# Fitting a minibinder to a Holdemanella transposase family protein

The target is a transposase family protein from Holdemanella, possibly just one domain of it, and the binder is a 90-residue miniprotein. All structures here are computed, and every effect on binding comes from calculation rather than experiment.

Target sequence: MIFMEGVIFITDEIITNILNIELKDLEDFSSYSKDGILYHDFTLKNRETSCPNCGLYSCNIKEYKARKIKHSAYNQRNCVLLYHARRFVCKDCGRTFYESNPFVSTEHSISKLTIINVLNELKEYNSTFSSVAEHNNISSTQAEAIFDDYVN

Starting design: DEEEVRELLILAIRGMVFHFGEPFFEVIKNPNIPLEELKELMAEVAEDDEDINFDAKKENKRRDEVREIAEKKSLEELEELYQKFVEAAQ

Predicted starting complex, target first:
């Protein structure tokens, strides 16, 4: 029971604080280490989805694509969100599109929480792109790109 | 509570079978497969890539099968299975 209660606490913290979603919104979720990297491996619960081109609710799941999303490293651990995004196809117009998500930037493969932390750290006196990048386990180029996207 | 713990274990087992594929699916069907044999089966499988090579209909069917099997297991059996999966993934 104590082991399982610890699993519940860790899962709630990740789901609530990192993904900003609830357990009921997940189809699958697991956490494990592989080759020294901590993975949070999950699929969102399938929801009725309208086609962004024609607006009709006639979309089928065509495939899954694994997205590796960098997440801010605390205590210098490498952490990756392994998100299995659905690709939909509209039966009426034939357009394909990926499932929306609230936790990854479309351009950086870095979690939104990590992006926010990078931007907050860049507001600090004496911060540099290099120091912020090292603290968040991303490259200096990625930290610069995050900043450039924010100001534009 | 015990029902929430059970659901979390089932979610985790389904997720690991989804990601790691056939080796983990074999173990959920045949729980007596030892950890070392599971590790050998995993060594034969290429890493997942952005272009997952499977039909979504087949994968969703496998997800349903895994849940059906897991729901028939005791909490202790689910805990042992999850621990084997996590250890094999390392």
């Amino acid at each position: 029971m104590i082991f399982m209660e610890g699993v519940i606490f860790i899962t709630d913290e990740i789901i609530t604080n990192i993904l900003n979603i609830e357990l009921k919104d997940l189809e699958d979720f697991s956490s494990y280490s592989k080759d020294g990297i901590l993975y949070h491996d999950f699929t969102l619960k399938n929801r009725e989805t309208s086609c962004p081109n024609c607006g009709l609710y006639s979309c089928n799941i065509k495939e899954y694509k694994a997205r590796k999303i960098k997440h801010s490293a605390y205590n210098q651990r490498n952490c990756v969100l392994l998100y299995h995004a659905r690709r939909f196809v509209c039966k009426d117009c034939g357009r394909t599109f990926y499932e929306s998500n609230p936790f990854v930037s479309t351009e950086h493969s870095i979690s939104k929480l990590t992006i926010i932390n990078v931007l907050n750290e860049l507001k600090e006196y004496n911060s540099t792109f290099s120091s912020v990048a090292e603290h968040n386990n991303i490259s200096s180029t990625q930290a610069e790109a995050i900043f450039d996207d924010y100001v534009n | 509570d015990e029902e929430e713990v059970r659901e979390l274990l089932i979610l985790a087992i389904r997720g690991m079978v989804f990601h790691f594929g056939e080796p983990f699916f074999e173990v959920i069907k045949n729980p007596n497969i030892p950890l070392e044999e599971l590790k050998e089966l995993m060594a034969e499988v290429a890493e997942d890539d952005e272009d997952i090579n499977f039909d979504a209909k087949k994968e969703n069917k496998r997800r349903d099968e895994v849940r059906e099997i897991a729901e028939k297991k005791s909490l202790e059996e689910l805990e042992e299975l999850y621990q084997k999966f996590v250890e094999a993934a390392q």

The starting design lays its first helix across the target's strands. The binder's Leu8 and Leu9 meet a hydrophobic patch formed by the target's Met4, Ile8 and Leu23, while its Arg14 pairs with Glu27 and Asp28. Farther along, binder residues 16 and 18 to 20 reach a surface that includes the target's Tyr32, Tyr64 and His84. A short strand and two later helices add further contacts.

Each candidate carries one or two replacements and is compared with the incumbent, the best design so far.

## 1. L8F

With L8F, the binder is predicted to hold the target more loosely. Leu8 rests against the target's Ile8 and Leu23, whereas the phenylalanine candidate has no reliable pose. A rigid ring may fit this aliphatic patch poorly, and leucine stays.

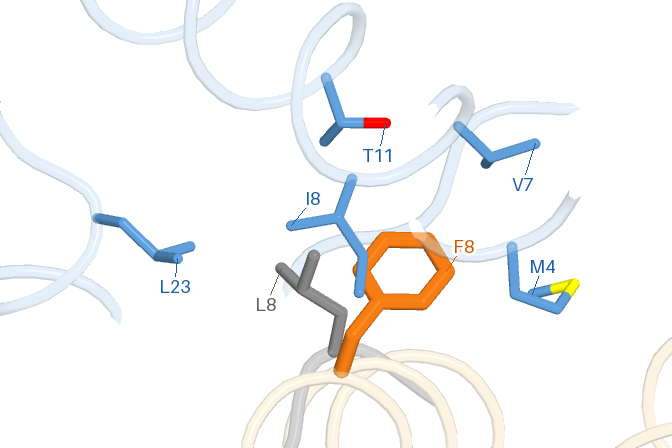
L8F near the target's Ile8 and Leu23, with the old side chain gray, the new one orange and target residues blue. Here and below, any dashes link polar atoms that lie close in one sampled model; the description keeps to bonds found in a majority of the models.

## 2. L11I

Predicted binding after L11I is stronger. Leu11 lies against the target's Asp28; isoleucine lies against Glu27 instead and makes a backbone hydrogen bond with Phe29. The binder's Arg14 also gains a hydrogen bond to the Glu27 backbone. The branched shape plausibly seats the helix better along this strand, and the candidate becomes the incumbent.

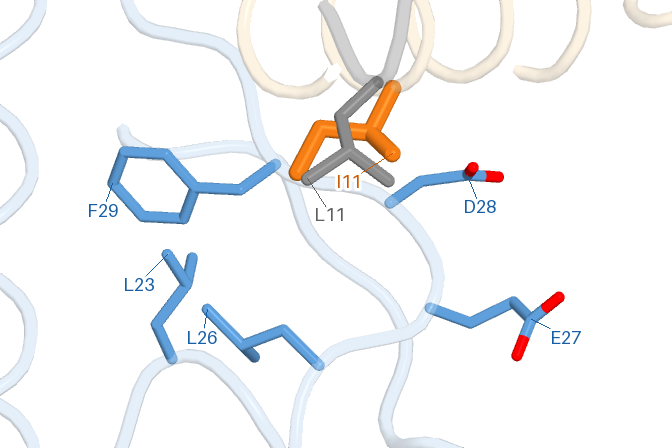
L11I beside the target's Glu27, Asp28 and Phe29.

## 3. E79D

Applied to the incumbent, E79D disfavors binding in the model. In helix 5, the shorter acid trades contact with the target's Met4 for Phe3, and the binder's Ile11 loses its backbone bond to Phe29. Glutamate's extra methylene may help it reach Met4, and it is retained.

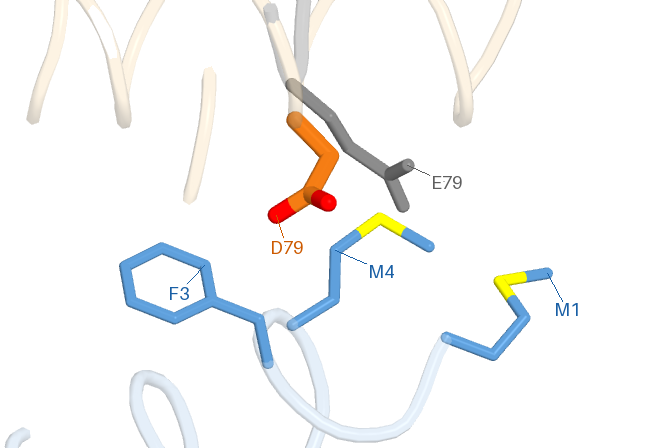
E79D near the target's Phe3 and Met4.

## 4. H19W

The H19W candidate is expected to bind far more loosely. His19 sits against the target's Asp41 and Leu82, and with tryptophan no dependable pose emerges. The larger ring probably overfills a partly polar site, so histidine remains.

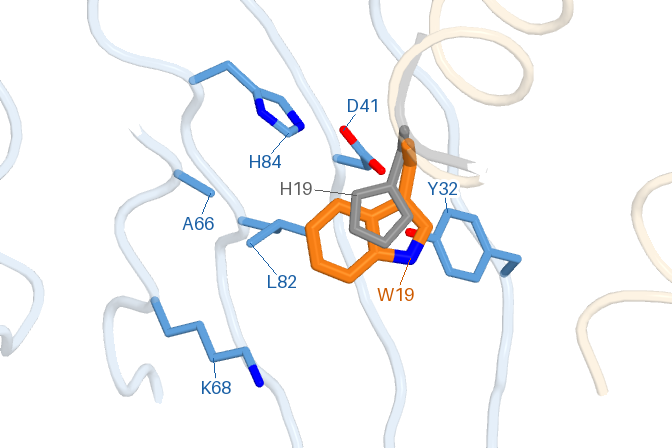
H19W, with the variant overlaid on the earlier pose, near the target's Asp41, Leu82 and His84.

## 5. D49F+V86L

Computed binding after D49F+V86L is much weaker. Loop position 49 only grazes the target with either side chain. Val86 skims the target's Ser31, whereas leucine presses against Gly6 and Tyr32. Despite new contacts elsewhere, the binder's Val5 loses Met4 and Ile8, and its Leu8 loses Ile8. Loosening this hydrophobic patch may be the cost, though neither replacement can be blamed alone. Both are dropped.

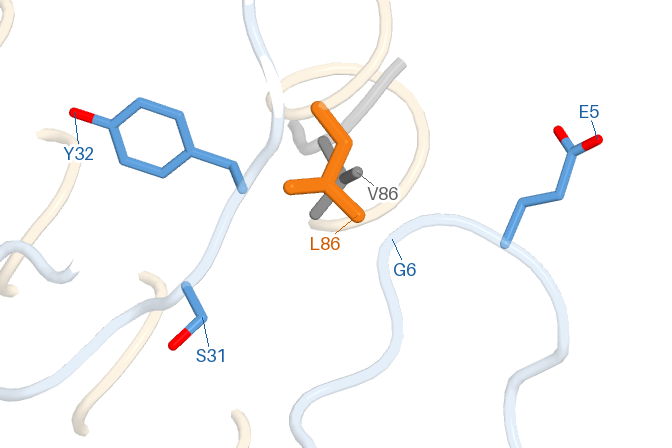
V86L near the target's Gly6, Ser31 and Tyr32.

## 6. R14H

On the incumbent, R14H is predicted to disfavor binding strongly. Arg14 forms salt bridges with the target's Glu27 and Asp28 and a hydrogen bond to the Glu27 backbone. Histidine, shorter and mostly uncharged, is unlikely to do the same, and the candidate's pose is uncertain. Arginine stays.

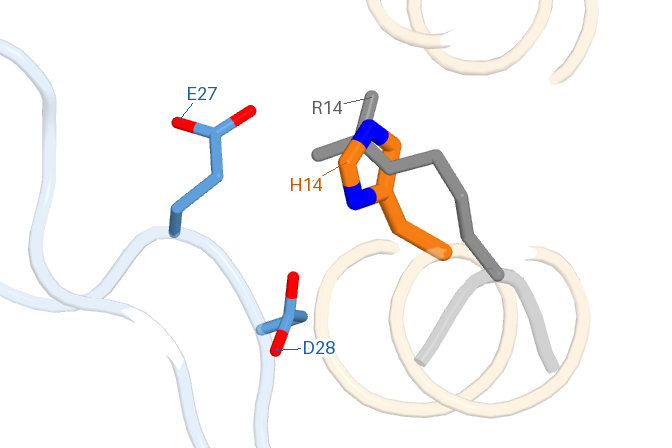
R14H facing the target's Glu27 and Asp28.

## 7. F54M+D55P

Carrying F54M+D55P, the binder grips the target more loosely in the model. In the short strand, Phe54 lies against the target's Tyr64 and pairs with its backbone, while Asp55 brushes Lys62. Neither new residue keeps a steady contact, and the pose shifts, pulling the binder's Val5 and Leu8 off the target's Ile8. Proline restricts the backbone and may distort the strand, but its effect is not isolated. The pair is discarded.

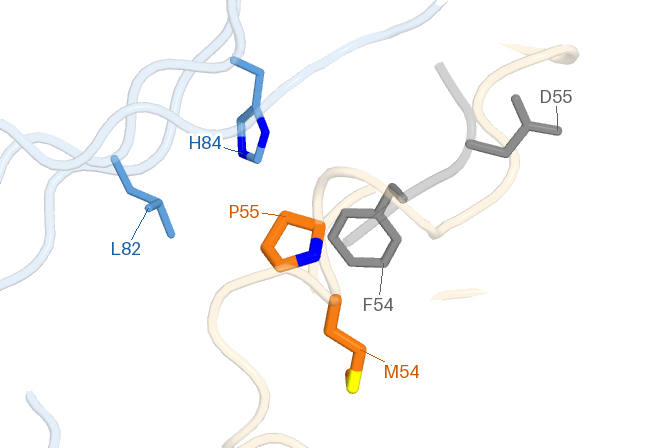
F54M+D55P, with the old binder overlaid on the new pose, near the target's Leu82 and His84.

## 8. V86S

Binding after V86S is predicted to be much weaker. Val86 has only a glancing contact with the target's Ser31, which does not explain why serine leaves no trustworthy pose. Valine may support the binder's own packing, a role that could also have suffered with leucine in candidate 5. It is kept.

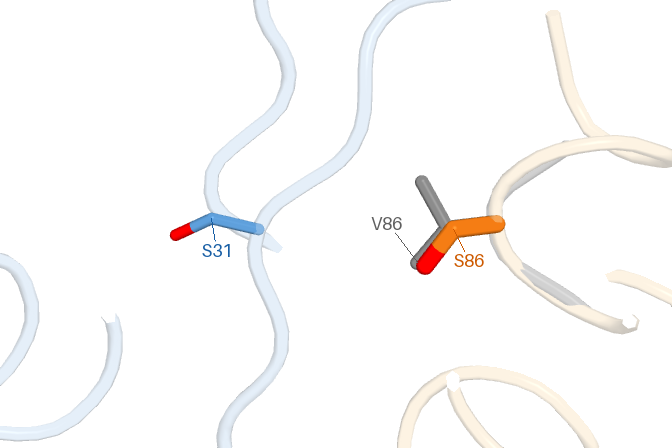
V86S, with the variant overlaid on the earlier pose, beside the target's Ser31.

## 9. F54N

In the incumbent, F54N is roughly neutral for predicted binding. Asparagine gives up the ring's packing against the target's Tyr64 but preserves the backbone hydrogen bond, and the binder's Asn53 gains contact with Lys65. Together with candidate 7, this suggests that strand pairing matters more here than the aromatic ring. Phe54 remains.

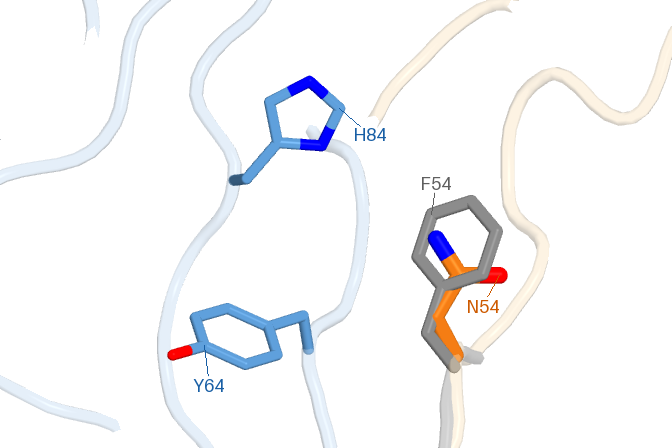
F54N beside the target's Tyr64 and His84.

## 10. L9A

With L9A, the modelled hold on the target is far looser. Leu9 rests on the target's Met4, while alanine makes no lasting contact. The pose shifts, and although the binder's Glu7 and Ile11 now reach Leu23, its Val5 and Leu8 lose contacts in the Met4 and Ile8 patch. Leucine appears to anchor this end of the helix and is retained.

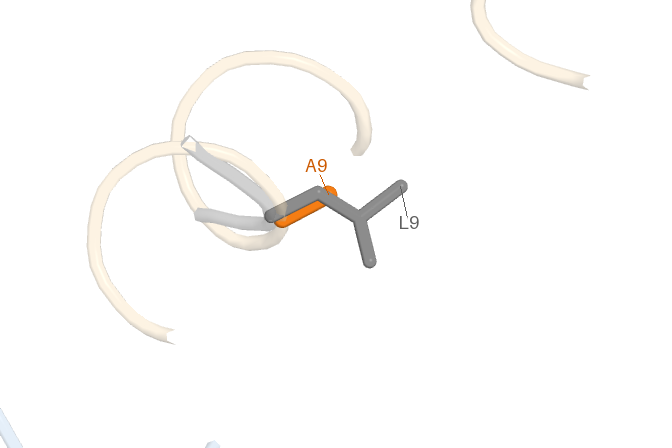
L9A, with the old binder overlaid on the new pose and no target residue close enough to draw.

## 11. D48G

Expected binding after D48G is weaker. Neither residue at this loop position touches the target steadily, so direct contacts offer no explanation. Elsewhere, the binder's Ile11 and Arg63 lose hydrogen bonds to the target's Phe29 and Thr43, respectively, perhaps because glycine loosens the fold. Aspartate stays.

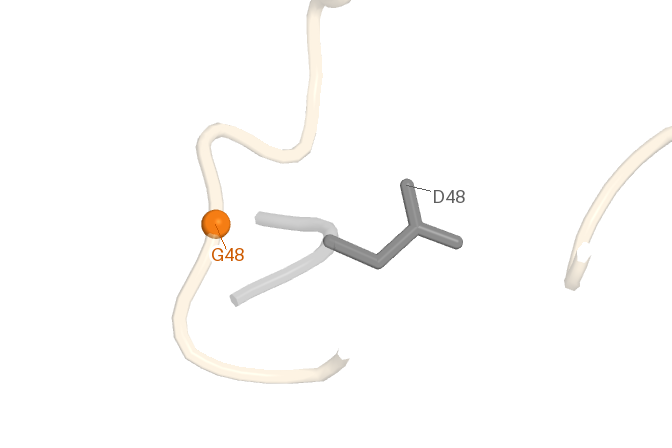
D48G, with the old binder overlaid on the new pose and no target residue within drawing range.

## 12. N53T

Applied to the incumbent, N53T favors computed binding. Asn53 touches the target's Glu63, and threonine reaches both Glu63 and Lys65. The binder's Arg63 also no longer sits close to the like-charged Arg86 of the target. Threonine's β-branched side chain suits strands and may steady this one. The candidate becomes the incumbent.

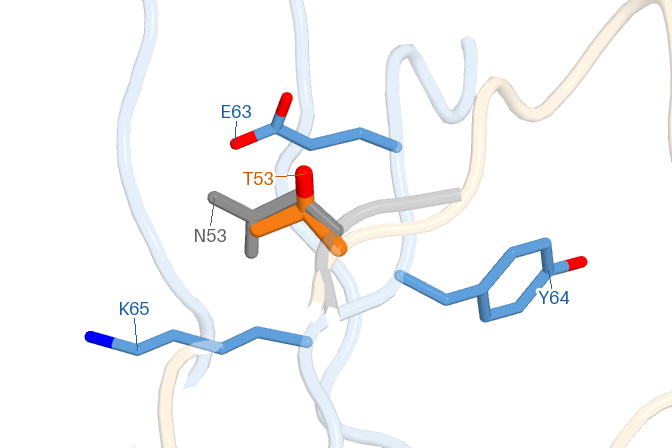
N53T alongside the target's Glu63, Tyr64 and Lys65.

## 13. G15Q+A89V

The G15Q+A89V candidate is predicted to bind more tightly. Gly15 hardly meets the target, whereas glutamine lies against Asp28, Phe29, Asp41 and Phe42 and hydrogen-bonds to Asp41 and Thr43. Valine turns Ala89's faint contacts into packing against the target's Tyr32. The binder's His19 gains a hydrogen bond to His84, though Arg14 loses its bond to the Glu27 backbone. Both replacements seem to fill vacant space, and their shares cannot be separated. Both enter the incumbent.

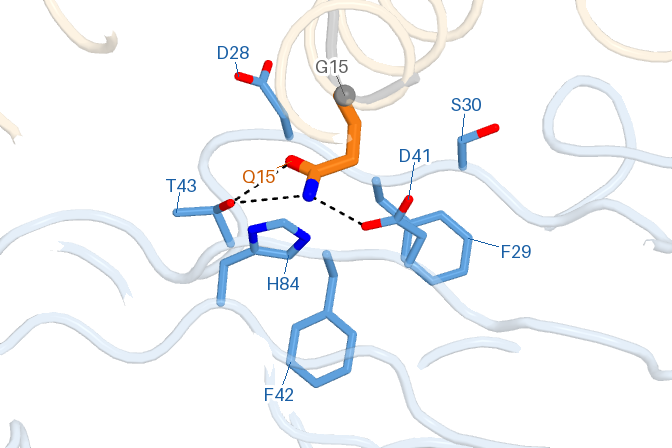
G15Q among the target's Asp28, Phe29, Asp41, Phe42 and Thr43.

## 14. E4K+Y82R

Modelled binding after E4K+Y82R is about the same. Glu4 has no steady partner, while lysine forms a salt bridge with the target's Asp12. Arginine keeps Tyr82's contact with the target's Val7 and its hydrogen bond to the Ser31 backbone, but loses the bond to Ser30. Gain and loss may cancel, or both may be minor. Neither replacement is adopted.

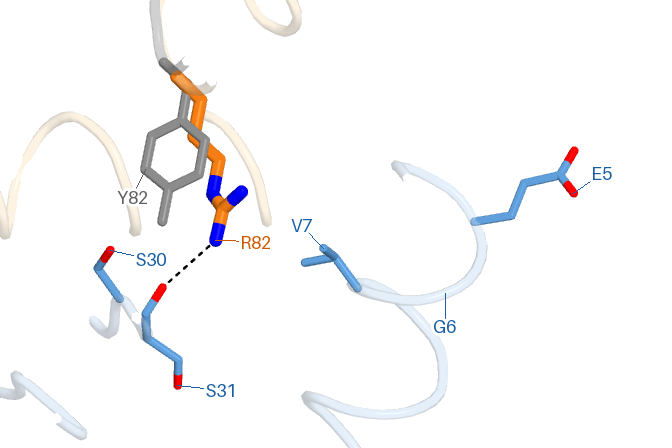
Y82R near the target's Val7, Ser30 and Ser31.

## 15. Q15S

Made in the incumbent, Q15S leaves predicted binding essentially unchanged. Serine loses the target's Phe42 and Thr43 but still touches Asp28 and Phe29, and it hydrogen-bonds to Asp41, including its backbone. The binder's Ile11 regains the backbone bond to Phe29. A small polar side chain apparently suffices, though glutamine stays.

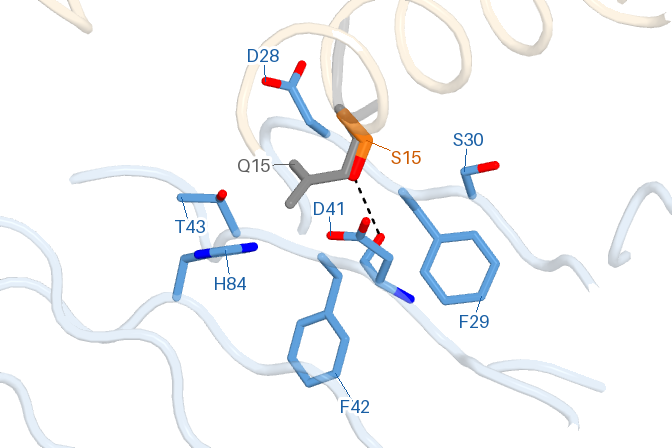
Q15S near the target's Asp28, Phe29 and Asp41.

## What the target asks of a binder

The best design overall is candidate 13, which carries L11I+G15Q+N53T+A89V. It is predicted to bind far better than the starting design, and its modelled interface is confident.

Final design: DEEEVRELLIIAIRQMVFHFGEPFFEVIKNPNIPLEELKELMAEVAEDDEDITFDAKKENKRRDEVREIAEKKSLEELEELYQKFVEAVQ

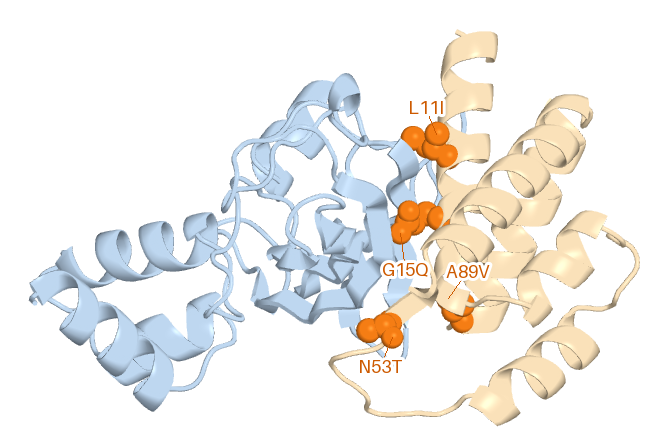
The final complex, with the target pale blue, the binder pale orange and side chains that differ from the start as orange spheres.

The predictions favor an interface carried by the binder's first helix. They prefer leucines at 8 and 9 by the target's hydrophobic patch, isoleucine at 11, and arginine at 14 for the acidic pair Glu27 and Asp28. Position 15 suits a polar side chain that bonds to the target's Asp41, and position 19 suits histidine beside Leu82 and His84.

The short strand does best with threonine at 53 and with the backbone at 54 paired to the target's Tyr64. In helix 5, the models favor glutamate at 79 and valine at 86, while valine at 89 is supported only in combination with a replacement at 15.

They argue against larger rings at 8 or 19, shorter side chains at 9, 14 or 79, and the methionine and proline pair in the strand. Glycine at 48 and serine at 86 are also best avoided, although those positions make little or no contact with the target.